Q: The target is a DUF2795 domain-containing protein from Nocardia: MAGQTNPIQIEKYLGGVNYPVGRDVLVATAKKHSAPPAVIKVLEELPASETFDGPVQVSEATGPLT

The starting antibody Fv, with heavy (HC) and light (LC) chains each numbered sequentially, is: VH: EVKLVESGGGLVKPGGSLKLSCAASGFTFSKYLMSWVRQTPEKRLEWVATINELESVLYSLDSVKGRFTFFRDNARNTLYLQMSSLRSEDTAMYFCSRNSAGGLGRYWGQGTLVTVSS VL: DVLMTQTPLSLPVGLGDQASISCRSSQSVLNRFGNTYLEWYLQKPGQSPKLLIYKASNRLSGVPDRFSGSGSGTDFTLKISRVEAEDLGVYYCFQYRHIPDTFGGGTKLEIK

Co-folded model of the target and the binder:
């Protein structure tokens, strides 16, 4: 349970993001929305150098989780 | 259309300084991570720095730390590289790129040549 | 730093031949979710590098299907099934799993 997240749960904490964006904005937004540490940890594993075009690209990059 | 144009390259002696610019158009510059990549005379590519949409430097190459300053001006749609204490090993073609899905992405400028020679 | 080793350094081929380029990383470029942070670039003479393949095996829109990428973890291959004159140039692999992001040394594809 703890440390397991799915893309739908992660997207709950990314409302209001003005895409495209990089990882640091996604992490900051999730923290501002009180995301649990497990969500923050997954977002911090995203590539630092990537610009994400939208929520679909973030979901694909966070991978399938159970 | 996405367009990136580097300028400011030239011939400089070791220990010298140079300021490179990358003028961007055709996209919302302030939303994209931007990078500097250099290509040596031996055709090796090196990732030099990435500056995020919040104007923070995410990474810079260890060999240039303390000598190169990276910044951007989102209001002027321009990426900058201020070089100082230049060395012969800094001789390269300097490209800017717009980062996208998949890292450095598909949009690169044509480059500006920096030659450091006595 | 993750070292990216490409072989061969130079690959002369005839038109219509198959070409195969190898890239090996000193560390895995796979994350725990199964994402592979490996790209292939082509730099044609006088041009900047162009992205061909992302996440090891996905062709960017507009890249011909004669290009295919494969591999896992640390061992990657770019294949061109039927080389055409427009394919010549230098091919680079690139990893962005580990900072600093690093390129391979390049493989020059030359037409005989």
């Amino acid at each position: 349970m703890a440390g397991q997240t799915n893309p739908i749960q992660i997207e709950k904490y990314l409302g209001g993001v003005n895409y495209p964006v990089g990882r640091d904005v996604l992490v900051a937004t999730a923290k501002k929305h009180s995301a649990p540490p497990a969500v923050i940890k997954v977002l911090e594993e995203l590539p630092a150098s990537e610009t994400f075009d939208g929520p679909v690209q973030v979901s694909e990059a966070t991978g399938p989780l159970t | 259309e996405v367009k990136l144009v580097e300028s400011g390259g030239g011939l400089v002696k070791p220990g010298g300084s140079l300021k490179l610019s990358c003028a961007a158009s055709g996209f919302t510059f302030s939303k994209y991570l931007m990078s500097w990549v250099r290509q040596t005379p031996e055709k090796r590519l090196e990732w030099v720095a990435t500056i995020n949409e919040l104007e923070s430097v995410l990474y810079s190459l260890d060999s240039v730390k303390g000598r190169f300053t990276f910044f951007r001006d989102n209001a002027r749609n321009t990426l900058y590289l201020q070089m100082s204490s230049l060395r012969s090993e800094d001789t390269a073609m300097y490209f800017c790129s717009r980062n996208s899905a998949g890292g450095l992405g598909r949009y690169w400028g044509q480059g500006t040549l920096v030659t450091v020679s006595s | 730093d993750v070292l990216m080793t490409q072989t061969p350094l130079s690959l002369p081929v005839g038109l219509g031949d198959q070409a195969s380029i190898s890239c090996r990383s000193s560390q895995s470029v796979l994350n725990r979710f199964g994402n592979t942070y490996l790209e292939w670039y082509l730099q044609k003479p006088g041009q900047s590098p162009k992205l061909l393949i992302y996440k090891a095996s996905n062709r960017l829109s507009g890249v011909p299907d004669r290009f295919s990428g494969s591999g896992s973890g640390t061992d990657f291959t770019l294949k061109i099934s039927r080389v055409e004159a427009e394919d010549l140039g230098v091919y680079y692999c690139f990893q962005y799993r580990h900072i600093p992001d690093t390129f391979g040394g390049g493989t020059k594809l030359e037409i005989k």

A: All structures and binding effects here are computed predictions, not measurements.

Q: Would HC K31I/L33N change binding compared with the starting sequence?

A: Yes, it is predicted to weaken. Neither version has a reliable pose, so the effect of these CDR-H1 mutations is unexplained.

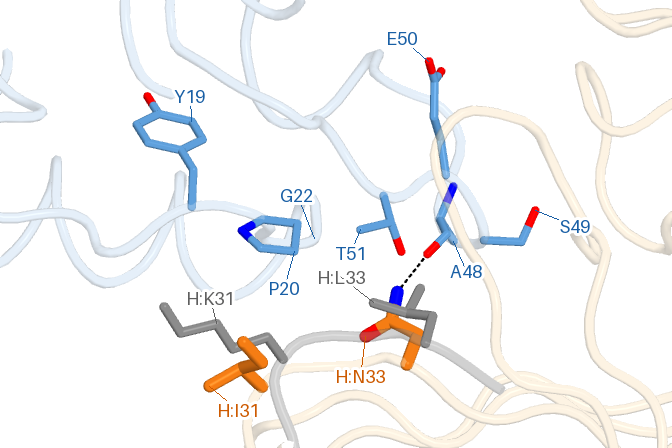
HC K31I/L33N near target P20 and S49, with old side chains gray, new ones orange and target residues blue. In every panel, a dashed line is a polar contact in that particular model; the description keeps to bonds found in a majority of the models.

Q: Does binding get worse or better with HC L54P/S100R?

A: Worse, the prediction suggests. Proline restricts the CDR-H2 backbone and arginine adds charge to CDR-H3, but placement on the target stays uncertain.

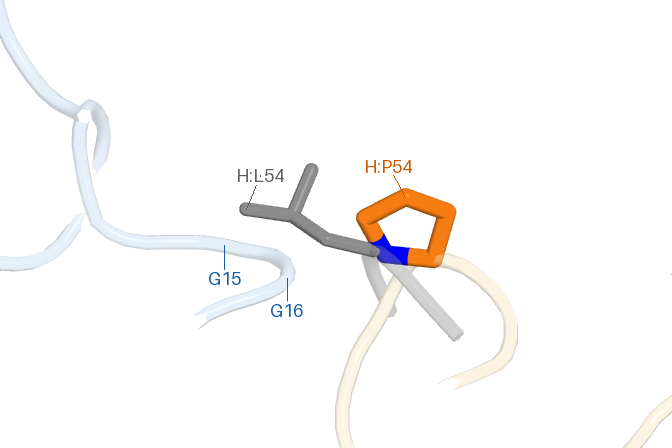
HC L54P with target G15 and G16.

Q: Up, down or flat: how does HC S100K/LC D101V affect binding?

A: Down, as modelled. CDR-H3 gains a positive charge and CDR-L3 loses a negative one, with no dependable contacts to interpret.

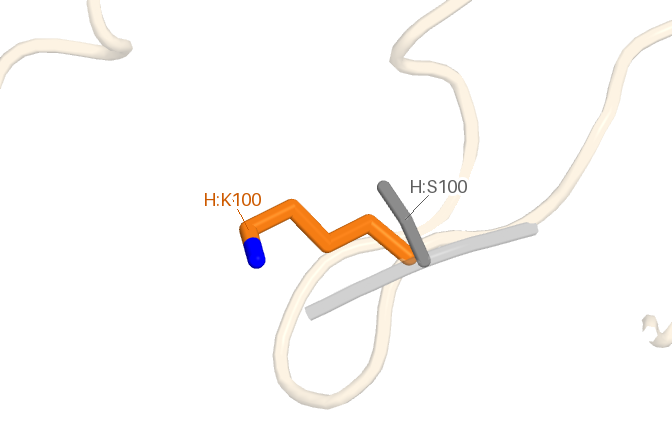
HC S100K, with no target residue close enough to draw.

Q: Would HC K31P/N52F bind any differently?

A: Yes, more weakly by prediction. Both replacements are less polar, but the antibody still finds no clear seat.

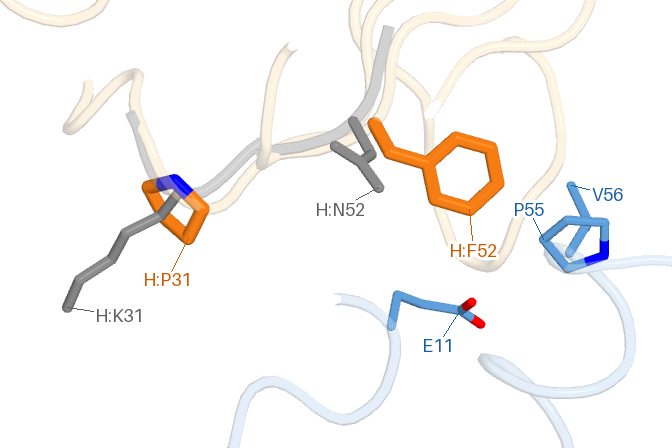
HC K31P/N52F with target E11, P55 and V56.

Q: Is HC N99S/LC N35F worse or better?

A: Computed binding is worse. CDR-H3 and CDR-L1 each lose an amide, and the pose remains unresolved.

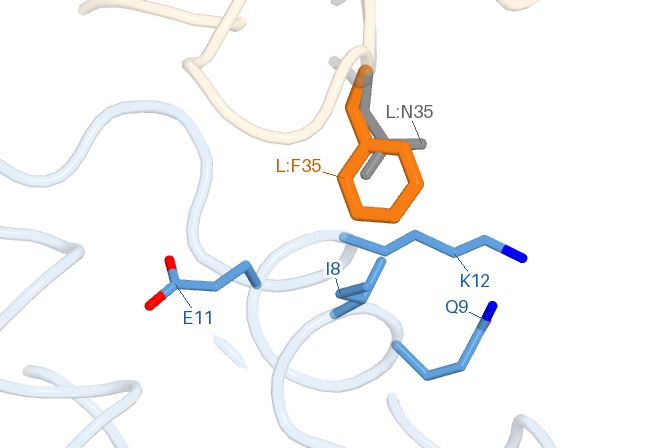
LC N35F with target I8, Q9, E11 and K12.

Q: Up, down or flat for LC D101N?

A: Predicted binding goes down. This removes a charge while keeping the shape, though no trustworthy contact shows why that matters.

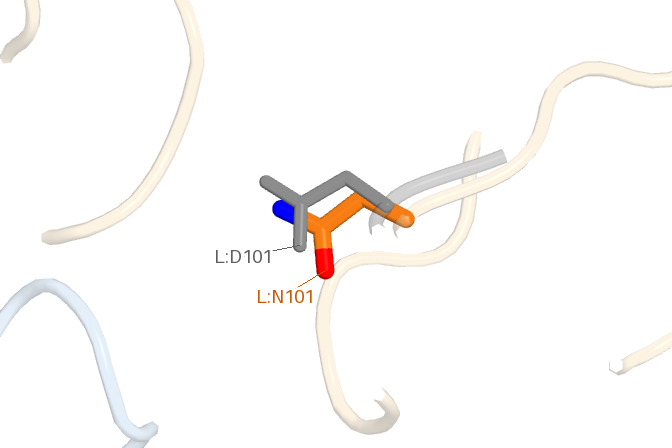
LC D101N, with no target residue within drawing range.

Q: Would HC S100N/LC D101S make a difference?

A: Yes, weaker binding is expected. These polar swaps also leave the docking uncertain, so the starting design remains the parent sequence.

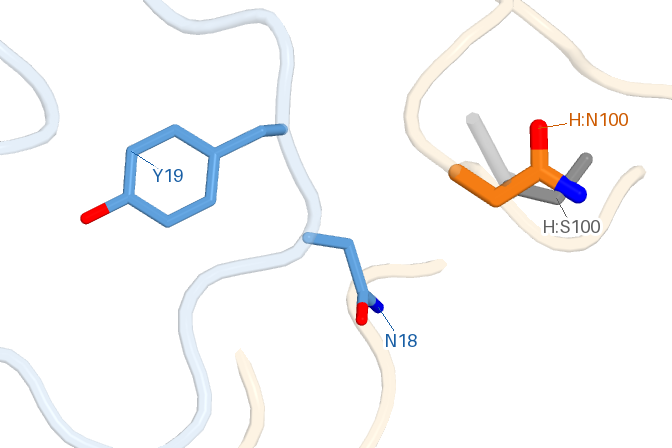
HC S100N with target N18 and Y19.

Q: Does binding get worse or better with HC K31L?

A: Better, in the prediction. A credible pose appears, with HC L31 against target P20. Leucine plausibly suits that nonpolar ring, though one contact may not explain the whole pose. This becomes the parent sequence.

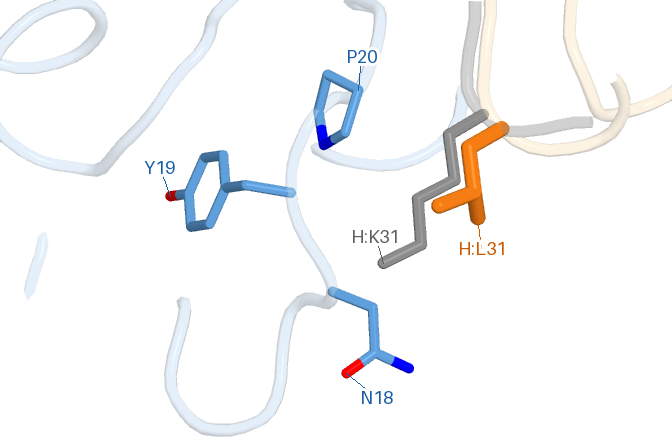
HC K31L with target N18, Y19 and P20.

Q: Up, down or flat for HC S100N/LC D101F?

A: Sharply down, as modelled. In the parent sequence, HC S100 grazes target T51 and LC D101 hydrogen-bonds to target S49. The new design has no reliable pose. Phenylalanine cannot make that bond, a possible cause, but the two mutations are not separated.

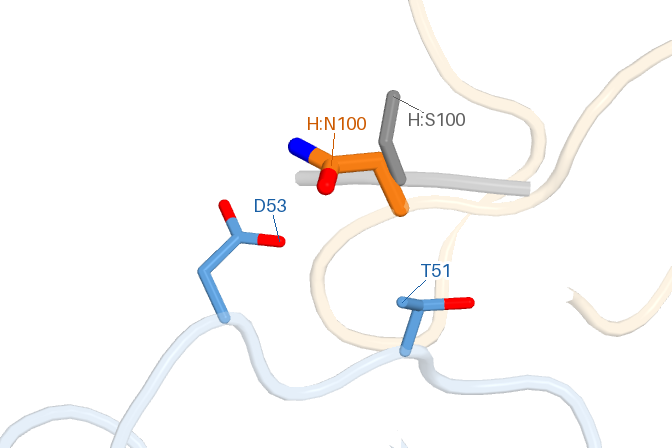
HC S100N with target T51 and D53.

Q: Would HC N99E bind differently from the parent sequence?

A: Yes, far more weakly by prediction. HC N99 hydrogen-bonds to the backbone of target S49 and uses its own backbone to bond target T51. With glutamate, the pose becomes uncertain. A likely reason is that it cannot donate a side-chain hydrogen bond and brings negative charge near target E50. The parent sequence stands.

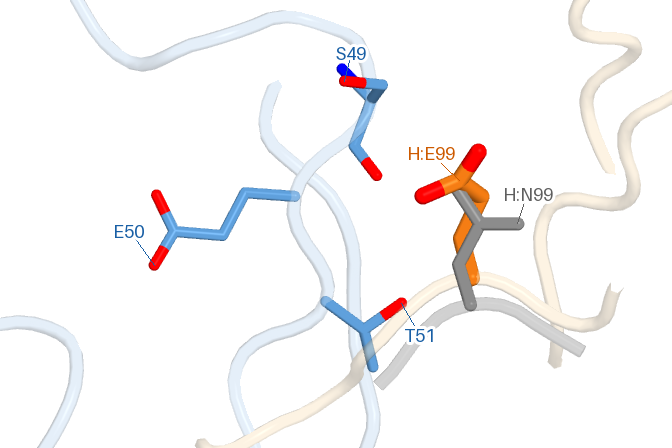
HC N99E with target S49, E50 and T51.

Q: Is HC V57S worse or better?

A: Predicted binding is better. This CDR-H2 valine has no consistent contact, and serine only brushes target D24. However, nearby HC Y59 gains hydrogen bonds to target R23 and D24 and rests against the latter. Perhaps a smaller, polar neighbor lets the loop settle on this charged helix. The mutation is kept.

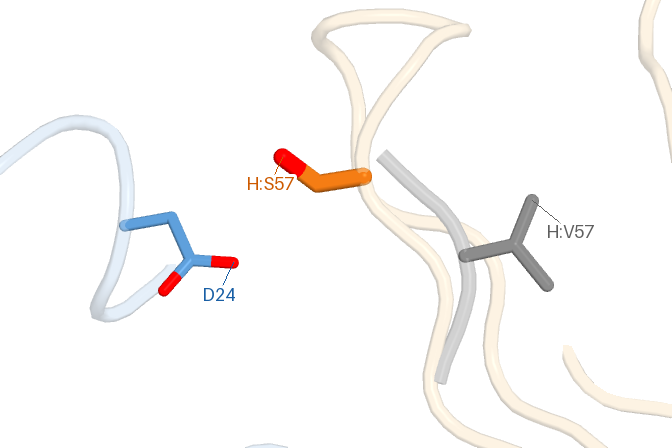
HC V57S with target D24.

Q: Up, down or flat for HC L31Q/LC F33V?

A: Up, as computed. HC Q31 keeps leucine's contact with target P20, and its amide adds a hydrogen bond to the backbone of target N18. In CDR-L1, phenylalanine lies against target V42, T62 and G63, whereas valine contacts only T62. The new bond may outweigh the lost packing, but neither mutation can be credited alone. Both carry forward.

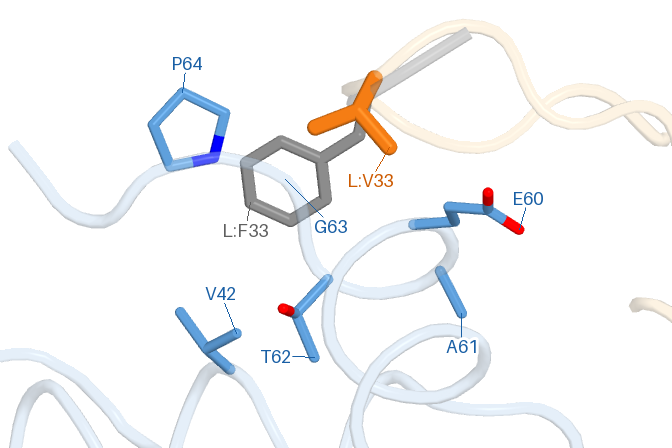
LC F33V with target V42 and E60 through P64.

Q: Would HC L33V/A101P change binding?

A: Yes, it is predicted to strengthen. HC V33 keeps leucine's packing on target S49 and adds a bond from its backbone to target T51. Proline at HC 101 gives up alanine's backbone pairing with target T51. HC S100 also loses that pairing, while HC N99 gains it. New hydrogen bonds join HC S100 to target D53 and LC Y96 to target E50.

Some packing goes, namely HC Y59 on target D24 and LC I99 on target A48. CDR-H3 seems to realign favorably along the target loop, though either mutation could be responsible. Both enter the parent sequence.

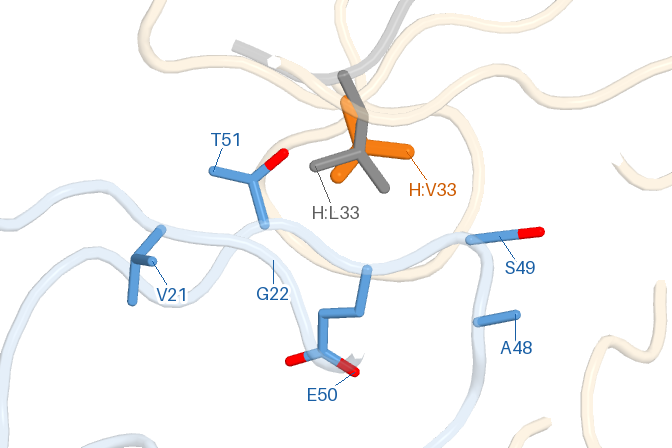
HC L33V with target V21, G22 and A48 through T51.

Q: Does binding get worse or better with HC Q31K?

A: Neither, most likely, as the predictions are about equal. By now glutamine bonds to the backbone of target N18 and Y19. Lysine keeps the Y19 bond and the P20 packing, while LC N35 gains a bond to the backbone of target A61. The original lysine is thus tolerated in this setting, probably because it also pairs a long stem with a hydrogen-bond donor. The parent sequence keeps glutamine.

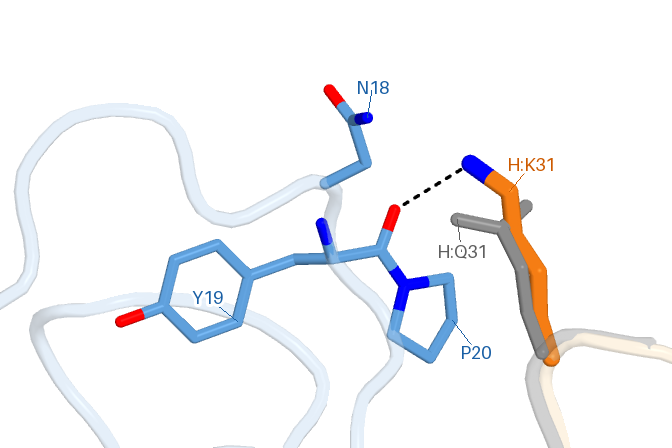
HC Q31K with target N18, Y19 and P20.

Q: Up, down or flat for HC N52S/E53D?

A: Modelled binding goes up. At HC 52, asparagine only skims target D24 and V25, whereas serine sits against D24 and hydrogen-bonds to it. At HC 53, aspartate retains glutamate's bond to the backbone of target G22 and its packing on V25, but loses V21.

HC Q31 also gains a bond to the backbone of target P20, HC V33 meets target E50, and HC L54 meets target D24. Together, the shorter side chains may let CDR-H2 fit closer. Both are kept.

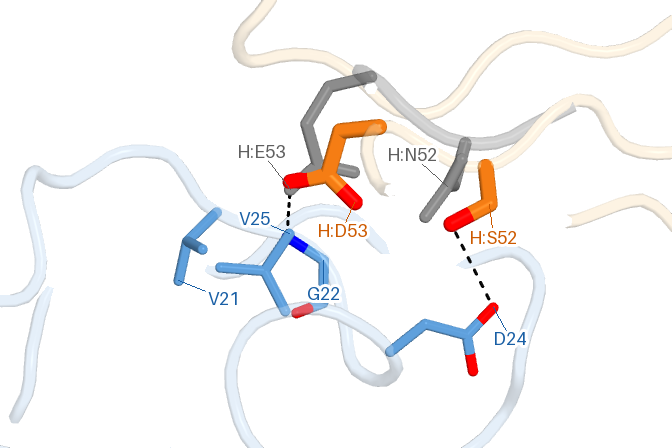
HC N52S/E53D with target V21, G22, D24 and V25.

Q: Which design is best overall?

A: This last one, carrying HC K31Q/L33V/N52S/E53D/V57S/A101P and LC F33V. It has a confident pose and is predicted to bind far better than the start: VH: EVKLVESGGGLVKPGGSLKLSCAASGFTFSQYVMSWVRQTPEKRLEWVATISDLESSLYSLDSVKGRFTFFRDNARNTLYLQMSSLRSEDTAMYFCSRNSPGGLGRYWGQGTLVTVSS VL: DVLMTQTPLSLPVGLGDQASISCRSSQSVLNRVGNTYLEWYLQKPGQSPKLLIYKASNRLSGVPDRFSGSGSGTDFTLKISRVEAEDLGVYYCFQYRHIPDTFGGGTKLEIK

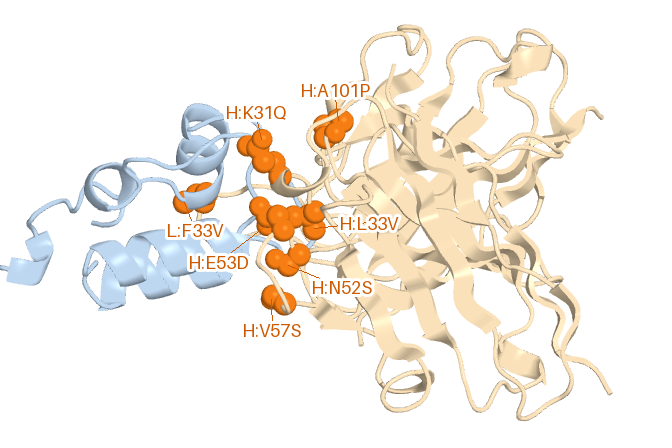
The final complex, with the target pale blue, the binder pale orange and changed side chains as orange spheres.

Q: What does this target want from a binder?

A: The predictions favor a hydrogen-bond network along target S49 to D53, supplied by asparagine at HC 99, hydroxyls at HC 50, HC 100 and LC 96, and aspartate at LC 101. HC V33 packs there, and LC K55 forms a salt bridge with target E50.

At the helix around target D24, they favor serines at HC 52 and 57, tyrosine at HC 59, leucine at HC 54 and a short acid at HC 53. HC 31 suits a side chain that covers target P20, preferably while donating hydrogen bonds to nearby backbone. Along target E60 to P64, LC N31, R32 and N35 bond to the backbone, and valine suffices at LC 33.

The predictions argue most clearly against glutamate at HC 99 and the HC S100N/LC D101F pair. Replacing LC D101 is unfavorable in every design that includes it, although most of those lack a reliable pose to begin with.